User: The target is a bacterial PIN domain-containing protein: MIYLDTHIVVWLYSGDIGRLSNLSIALINEHDLFVSPIVILELQYLYEIKRITKKASDVIADLSNRIGLEVCNKDFINIITKATNLKWTRDPFDRIIVSNAALGGDVLVTKDQAMLNNYNNSKW
The starting binder is a nanobody: DVQLVESGGGLVQAGGSLRLSCAASGFTFSKSYMYWGRQAPGKGREWVSGINRKSTYKAYAKSVKGRFTISRDNAKNTLYLQMNNLKPEDTALYYCARRVIGESQYGYWGQGTQVTVSS

The two are predicted to dock like this:
Amino acid sequence: MIYLDTHIVVWLYSGDIGRLSNLSIALINEHDLFVSPIVILELQYLYEIKRITKKASDVIADLSNRIGLEVCNKDFINIITKATNLKWTRDPFDRIIVSNAALGGDVLVTKDQAMLNNYNNSKW
Amino acid sequence: DVQLVESGGGLVQAGGSLRLSCAASGFTFSKSYMYWGRQAPGKGREWVSGINRKSTYKAYAKSVKGRFTISRDNAKNTLYLQMNNLKPEDTALYYCARRVIGESQYGYWGQGTQVTVSS
Repeated sequence: MIYLDTHIVVWLYSGDIGRLSNLSIALINEHDLFVSPIVILELQYLYEIKRITKKASDVIADLSNRIGLEVCNKDFINIITKATNLKWTRDPFDRIIVSNAALGGDVLVTKDQAMLNNYNNSKW
Repeated sequence: DVQLVESGGGLVQAGGSLRLSCAASGFTFSKSYMYWGRQAPGKGREWVSGINRKSTYKAYAKSVKGRFTISRDNAKNTLYLQMNNLKPEDTALYYCARRVIGESQYGYWGQGTQVTVSS
């Protein structure tokens, strides 16, 4: 399984595939796709501040149908506990997204340089 | 080369059942998200149902939920659609496809299998 950060989800939804690296496209095509539940909240936040045009529920429903995107069901208390120990960023969305993937040592697809530098299973 | 060959269509009366098959070759079927689509006469293509590589996630269009069941056999490289309680509005050419992000302009569909539901 592989995890996607919020930007990857937005680009997949909008069809902006040109923003994806060759490695990320290969990973997305060959693995089951997951997001942290916190990505749903971040999508809704982006909608509310007018950064995207569709609400989180529409984005998730569409990608779940078209590409089989699944929302992770890992224990949220364990994810949050891991996130409290993550010191290299102050962004709570990023801390939770990385900790959600890291709980099982799973691959995280992200373009974010802080994640790439600090989580060894992040890929781009 | 990718090949997808649909079969199992036919003429059936409303309320009846059909089971569609899609034989796949030319790619790693067991690693692919697969889906069924359909195209009714004079209408655009409609996504019907999808399934992930291990069958742990299945999705359905509202119009078919509860009546259609998607499944796969990775050992036989075959995708299935069990269609129960068929209605005249299910009349369409049914085709299977695989998810390919980044190759969507070259997406491959089979030729399809015709399903005709008479009242």
Where is the site?

Model: It spans the target's helical residues W11, L12, I17, I25, I28 to E30 and S64 to I67, with loop residues including H31 to L33 and G68 to E70. Numbering is sequential along each chain, not by an antibody scheme. All structures and outcomes here are computed, and none is measured.

User: The starting nanobody has no reliable pose to read contacts from. Is predicted binding worse or better with Y57F in CDR2 plus V100A and G102I in CDR3?

Model: Neither; it is about unchanged. The pose remains uncertain, and the starting sequence stays the parent, the best design so far.

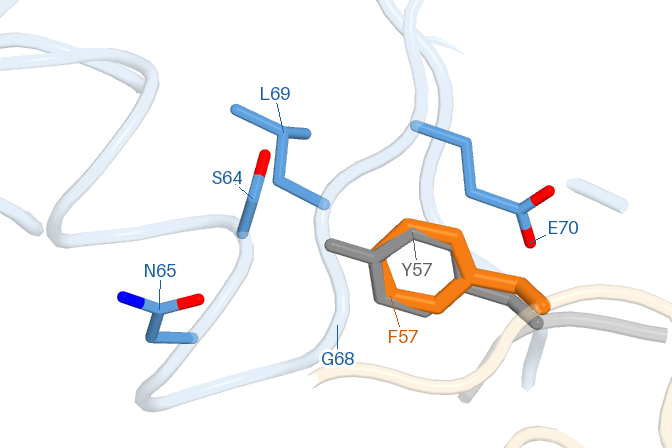
Y57F near target S64, N65 and E70, with the old side chain gray, the new one orange and target residues blue. Only one of the repeated predictions is pictured each time, with dashes for its possible hydrogen bonds; the text goes by what most predictions agree on, which may be fewer bonds.

User: Classify the predicted effect of Y57K on binding as increased, decreased or unchanged.

Model: Essentially unchanged. A positive charge here does not settle the nanobody on the target.

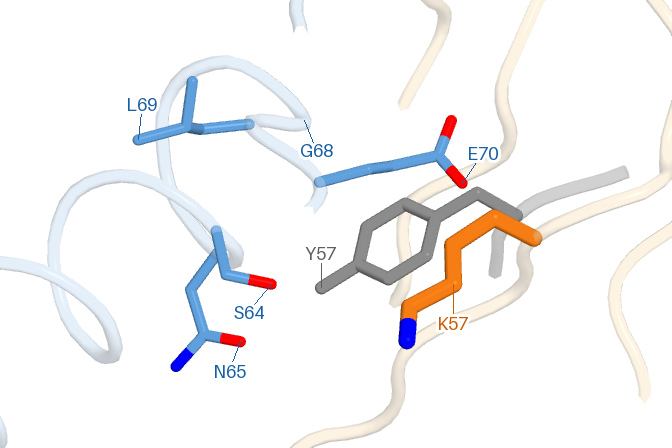
Y57K with target S64, N65 and E70.

User: For Y57D, in which direction does predicted binding move, if any?

Model: Downward: it deteriorates. Neither design has a dependable pose, so contacts cannot explain why.

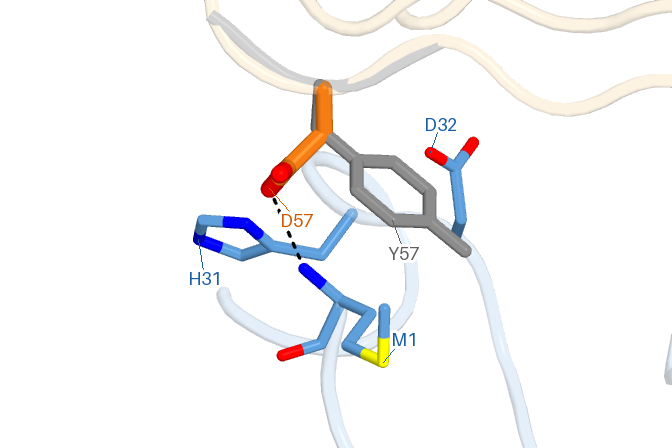
Y57D, with the old binder laid onto the new pose, near target M1, H31 and D32.

User: If a design with A59S in CDR2 and V100D were built, would it beat the parent?

Model: Most likely, yes, by a large predicted margin, and it becomes the parent. A pose emerges in which binder D100 hydrogen-bonds to target N29, while S59 grazes target S64 and N65. A carboxylate suits the asparagine's amide and may anchor CDR3, though the two edits are not separated.

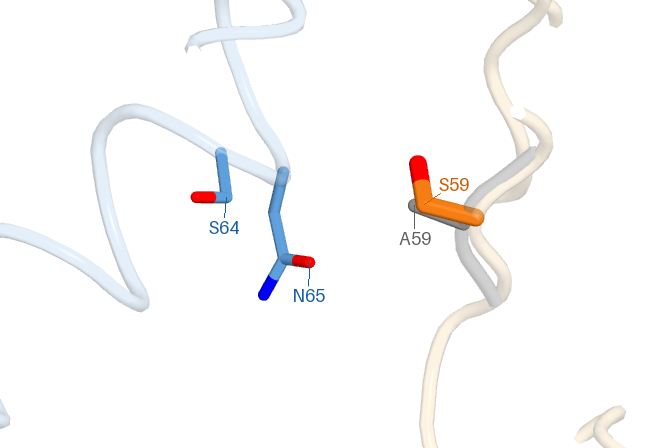
A59S with target S64 and N65.

User: Binder Y57 now hydrogen-bonds to the target's S64 backbone and rests on G68 and E70. In CDR3, Y106 bonds to the target's L12 backbone and lies against L12, I17, R66 and I67. Is Y57L with Y106S likely to hurt the interaction?

Model: Yes, it is predicted to hurt. L57 keeps the packing without the hydrogen bond, and S106 makes no lasting contact, although binder Y33 gains a bond to the target's N65 backbone. Serine is probably too small to cover the hydrophobic patch, but either edit could contribute.

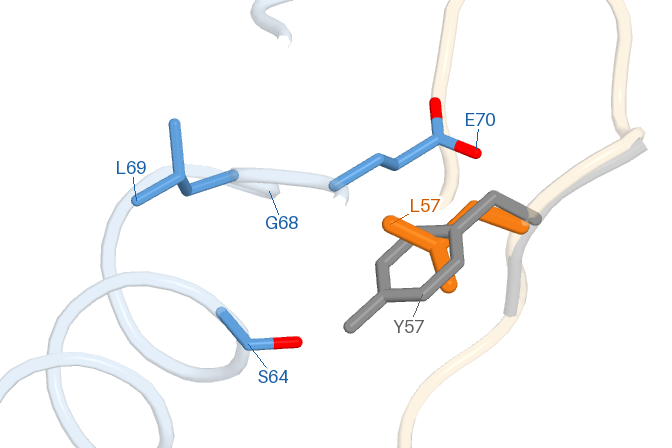
Y57L with target S64, G68 and E70.

User: Binder D100 bonds to target N29, and G102 brushes target I25 and N29. Is predicted binding worse or better with D100A and G102K?

Model: Far worse. The pose becomes uncertain again. Alanine cannot make the side-chain hydrogen bond, and lysine may crowd the target helix; either or both could be responsible.

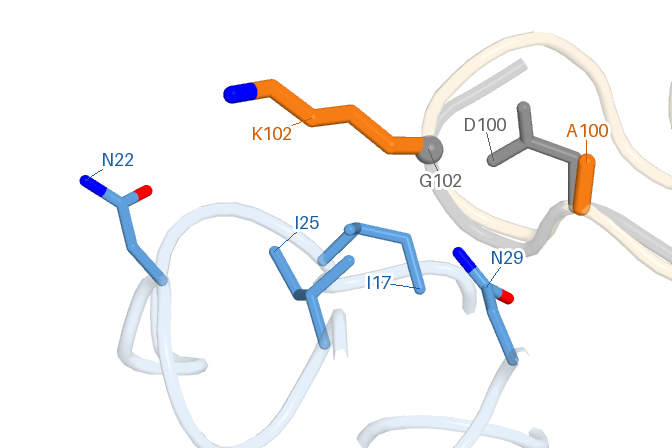
G102K and D100A with target I25 and N29.

User: Binder Y57 contacts target S64, G68 and E70, while CDR3's S104 and Q105 have no stable partners there. How would you classify the effect of Y57R, S104P and Q105R?

Model: Predicted binding is increased, and all three carry forward. R57 hydrogen-bonds to target S64 and forms a salt bridge with E70, and binder R99 gains a bond to the target's N29 backbone. Charge pairing is a plausible reason, though P104 and R105, which make no consistent contact, might help by shaping the loop.

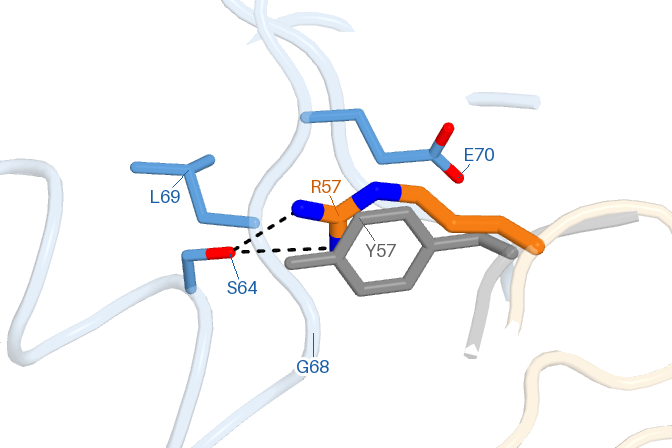
Y57R with target S64, G68 and E70.

User: Binder S59 now lacks a steady contact, D100 bonds to target N29, and Y106 to the target's L12 backbone. Which way does binding move with S59A, D100A and Y106F?

Model: Downward, in the prediction. The pose shifts, rearranging the contacts of binder Y33, Y35 and W47. A59 and A100 only skim target E70 and N29 respectively, while F106 still covers the hydrophobic patch. Losing the hydrogen bonds of D100 and Y106 may explain the decline.

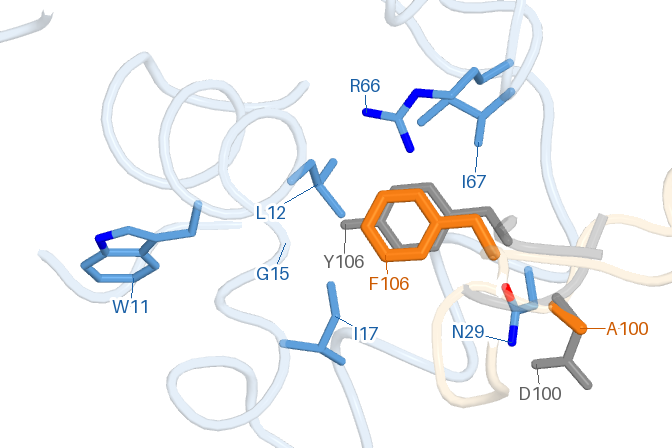
Y106F and D100A with target L12, I17, N29 and I67.

User: Binder R57 bonds to target S64 and pairs with E70. Would R57H beat the parent?

Model: Probably not; they are predicted to be about even, so R57 stays. H57 keeps only the packing against target E70, which suggests that the salt bridge is dispensable.

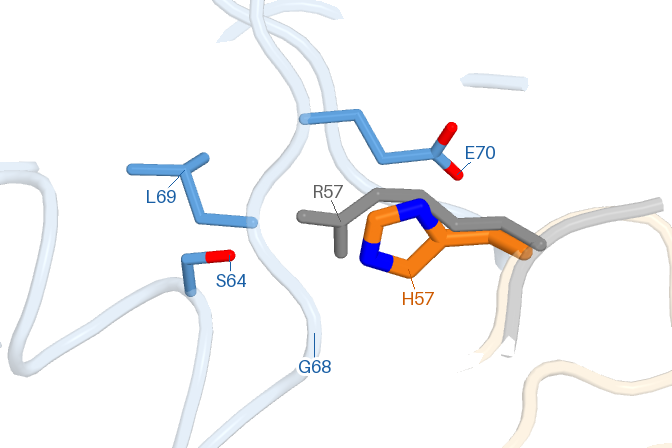
R57H with target S64, G68 and E70.

User: In CDR3, R99 hydrogen-bonds to the backbone of target I28, N29, H31 and I67, and D100 bonds to N29. Are R99N and D100H together likely to hurt?

Model: No, predicted binding stays about the same, and the parent is kept. N99 loses those bonds and leans on target R66 and I67, while H100 both bonds to and packs against target N29. Other contacts come and go, and gains such as binder N52 bonding to target D32 may offset the losses.

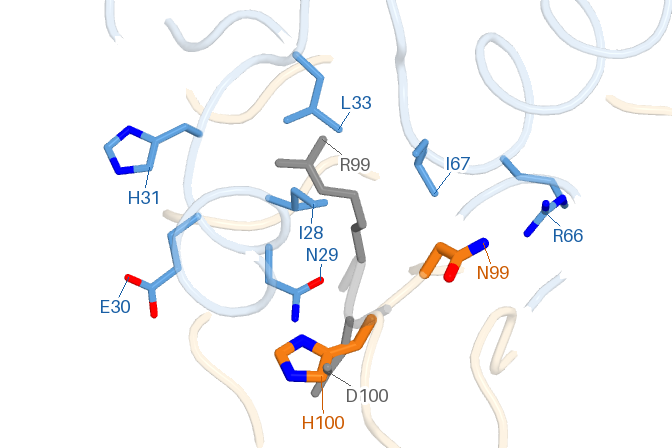
R99N and D100H with target I28, N29, H31 and I67.

User: In CDR1, Y33 lies on target I67 and G68, while binder Y106 holds the patch around target L12. Is predicted binding worse or better with Y33K and Y106F?

Model: Far worse. The pose shifts, and K33 forms a salt bridge with target D32 as binder R53 loses its own. F106 no longer reaches target L12, and binder R57 loses its bond to S64. Lysine may compete for an acid that already has a partner, though its effect is not isolated.

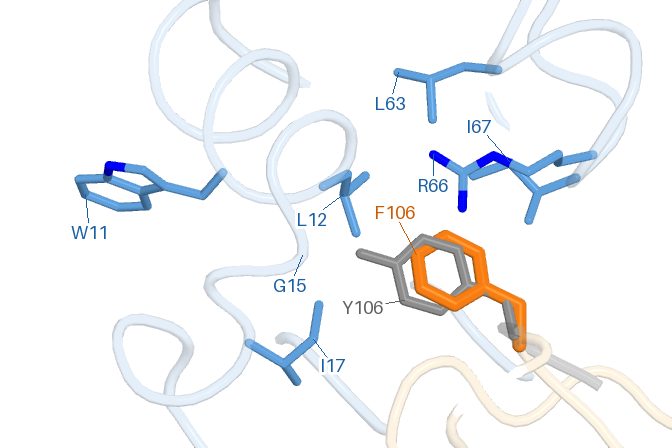
Y106F with target L12, I17, R66 and I67.

User: Binder G102 has no persistent target contact in this parent. Classify the predicted effect of G102S on binding.

Model: Increased, making this the new parent. S102 only brushes target I25 and N29, but binder N52 gains a hydrogen bond to target E70, and the binder's R53 backbone gains one to target D32. The benefit may be indirect, with serine restricting a loop that glycine leaves flexible.

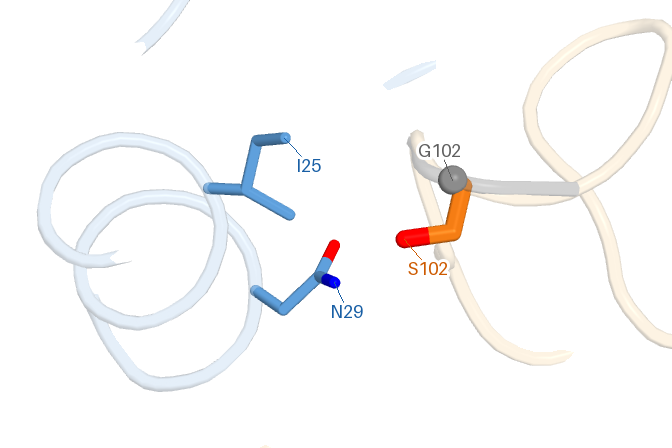
G102S with target I25 and N29.

User: Binder R99 retains its backbone bonds and lies against target N29, L33 and I67. What direction does predicted binding take with R99N alone?

Model: Downward. N99 touches only target I67, and the newly gained bonds of binder N52 and R53 disappear. Asparagine seems too short to bridge the backbone groups that arginine reaches. The earlier tie included D100H and lacked S102, so the cost apparently depends on its neighbours.

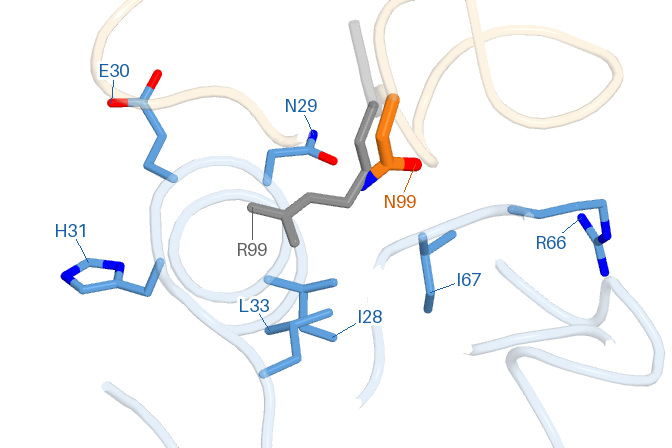
R99N with target I28, N29, H31 and I67.

User: Binder Y33 now bonds to the backbone of target S64 and N65, while R57 bonds to target S64 and rests against E70. Would Y33F with R57K beat the parent?

Model: Probably not; it is expected to fall short. F33 still lies on target I67 and G68 but loses the backbone bonds. K57 keeps arginine's partners and adds a bond to the target's L69 backbone. That points to the missing tyrosine hydroxyl, without ruling out the lysine.

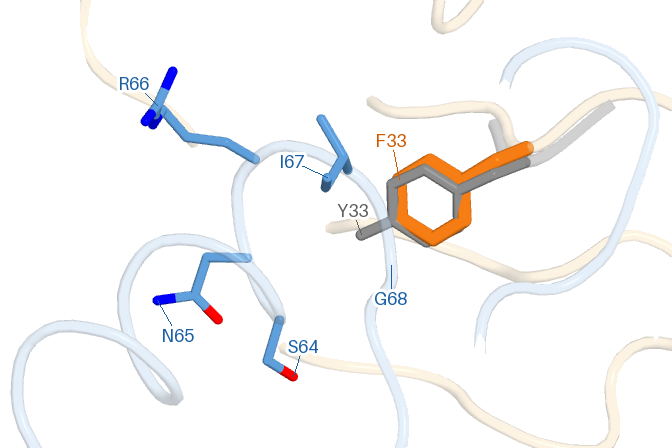
Y33F with target S64, N65, I67 and G68.

User: Binder R57 contacts target S64 and E70, while CDR3's E103 has no regular partner. Is R57Y with E103A likely to hurt?

Model: Yes, the predicted loss is large. Y57 sits on target G68 and E70 without bonding to S64, and binder Y33 also loses its bond to S64. A103 stays unengaged. A looser hold on that helix end may be the cause, though E103A could affect the loop.

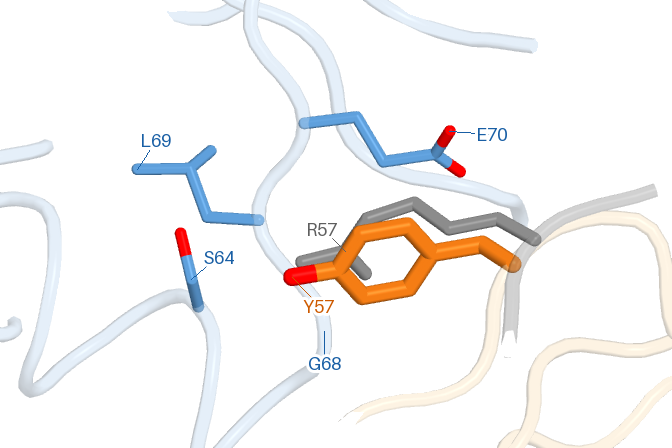
R57Y with target S64, G68 and E70.

User: In CDR2, K54 also lacks a lasting target contact. Is predicted binding worse or better than the parent's with K54L, R57Y and E103A?

Model: Worse. Y57 packs as before, both bonds to target S64 are again missing, and L54 and A103 find no stable partner. K54L appears to soften the loss, perhaps because the binder's R53 backbone keeps its bond to target D32.

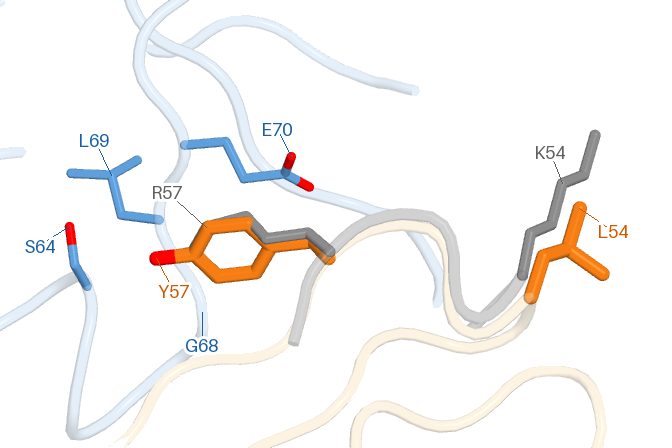
R57Y and K54L with target S64, G68 and E70.

User: Starting again from binder R57 against target S64 and E70, how would you classify R57Q?

Model: Predicted binding is decreased. Q57 keeps both contacts, but binder R53 loses its backbone bond to target D32, and R99 its packing on target N29. The local contacts do not explain this, and charge alone is doubtful, since histidine is tolerated in an earlier parent.

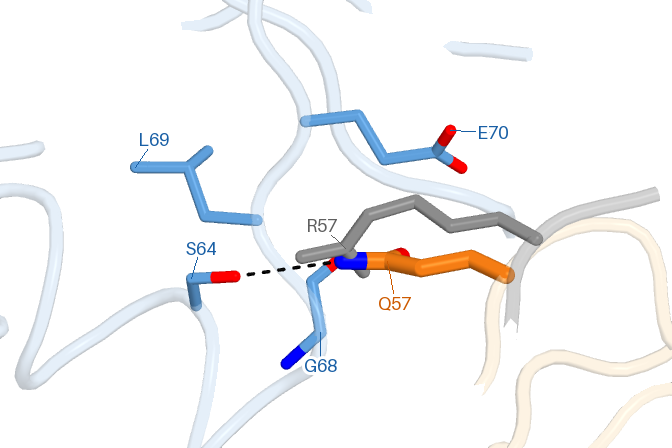
R57Q with target S64, G68 and E70.

User: Which design is best overall?

Model: The one carrying Y57R, A59S, V100D, G102S, S104P and Q105R. It has a confidently modelled interface and is predicted to bind far better than the start: DVQLVESGGGLVQAGGSLRLSCAASGFTFSKSYMYWGRQAPGKGREWVSGINRKSTRKSYAKSVKGRFTISRDNAKNTLYLQMNNLKPEDTALYYCARRDISEPRYGYWGQGTQVTVSS

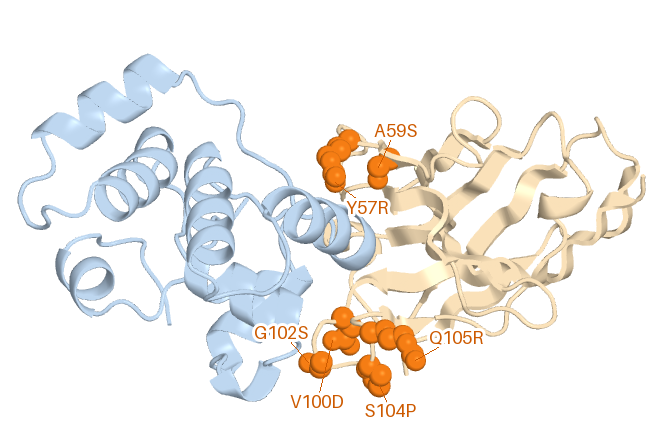
The final complex, with the target pale blue, the binder pale orange and side chains that differ from the start as orange spheres.

User: What does this target want from a binder?

Model: The predictions favor hydrogen bonds to the target's backbone alongside hydrophobic packing. In CDR3, that means a long donor, R99, reaching the backbone around target N29 and I67, and a hydrogen-bonding partner for N29 at binder position 100. Binder I101 covers target L12, I25 and I28, Y106 supplies a ring and a hydroxyl at target L12, and serine is preferred over glycine at 102.

Elsewhere, they favor binder Y33 bonding to the backbone of target S64 and N65, and arginine at 57, or possibly histidine, beside target E70. Binder W47, N52 and R53 engage target N65, E70 and D32 respectively, though like I101 they are never varied.

The predictions disfavor R99N alone and aspartate or glutamine at 57. With less certainty, since these edits come in combinations, they also disfavor returning to Y57, replacing D100 with alanine, putting lysine at 102, and giving up the tyrosine at 33 or 106.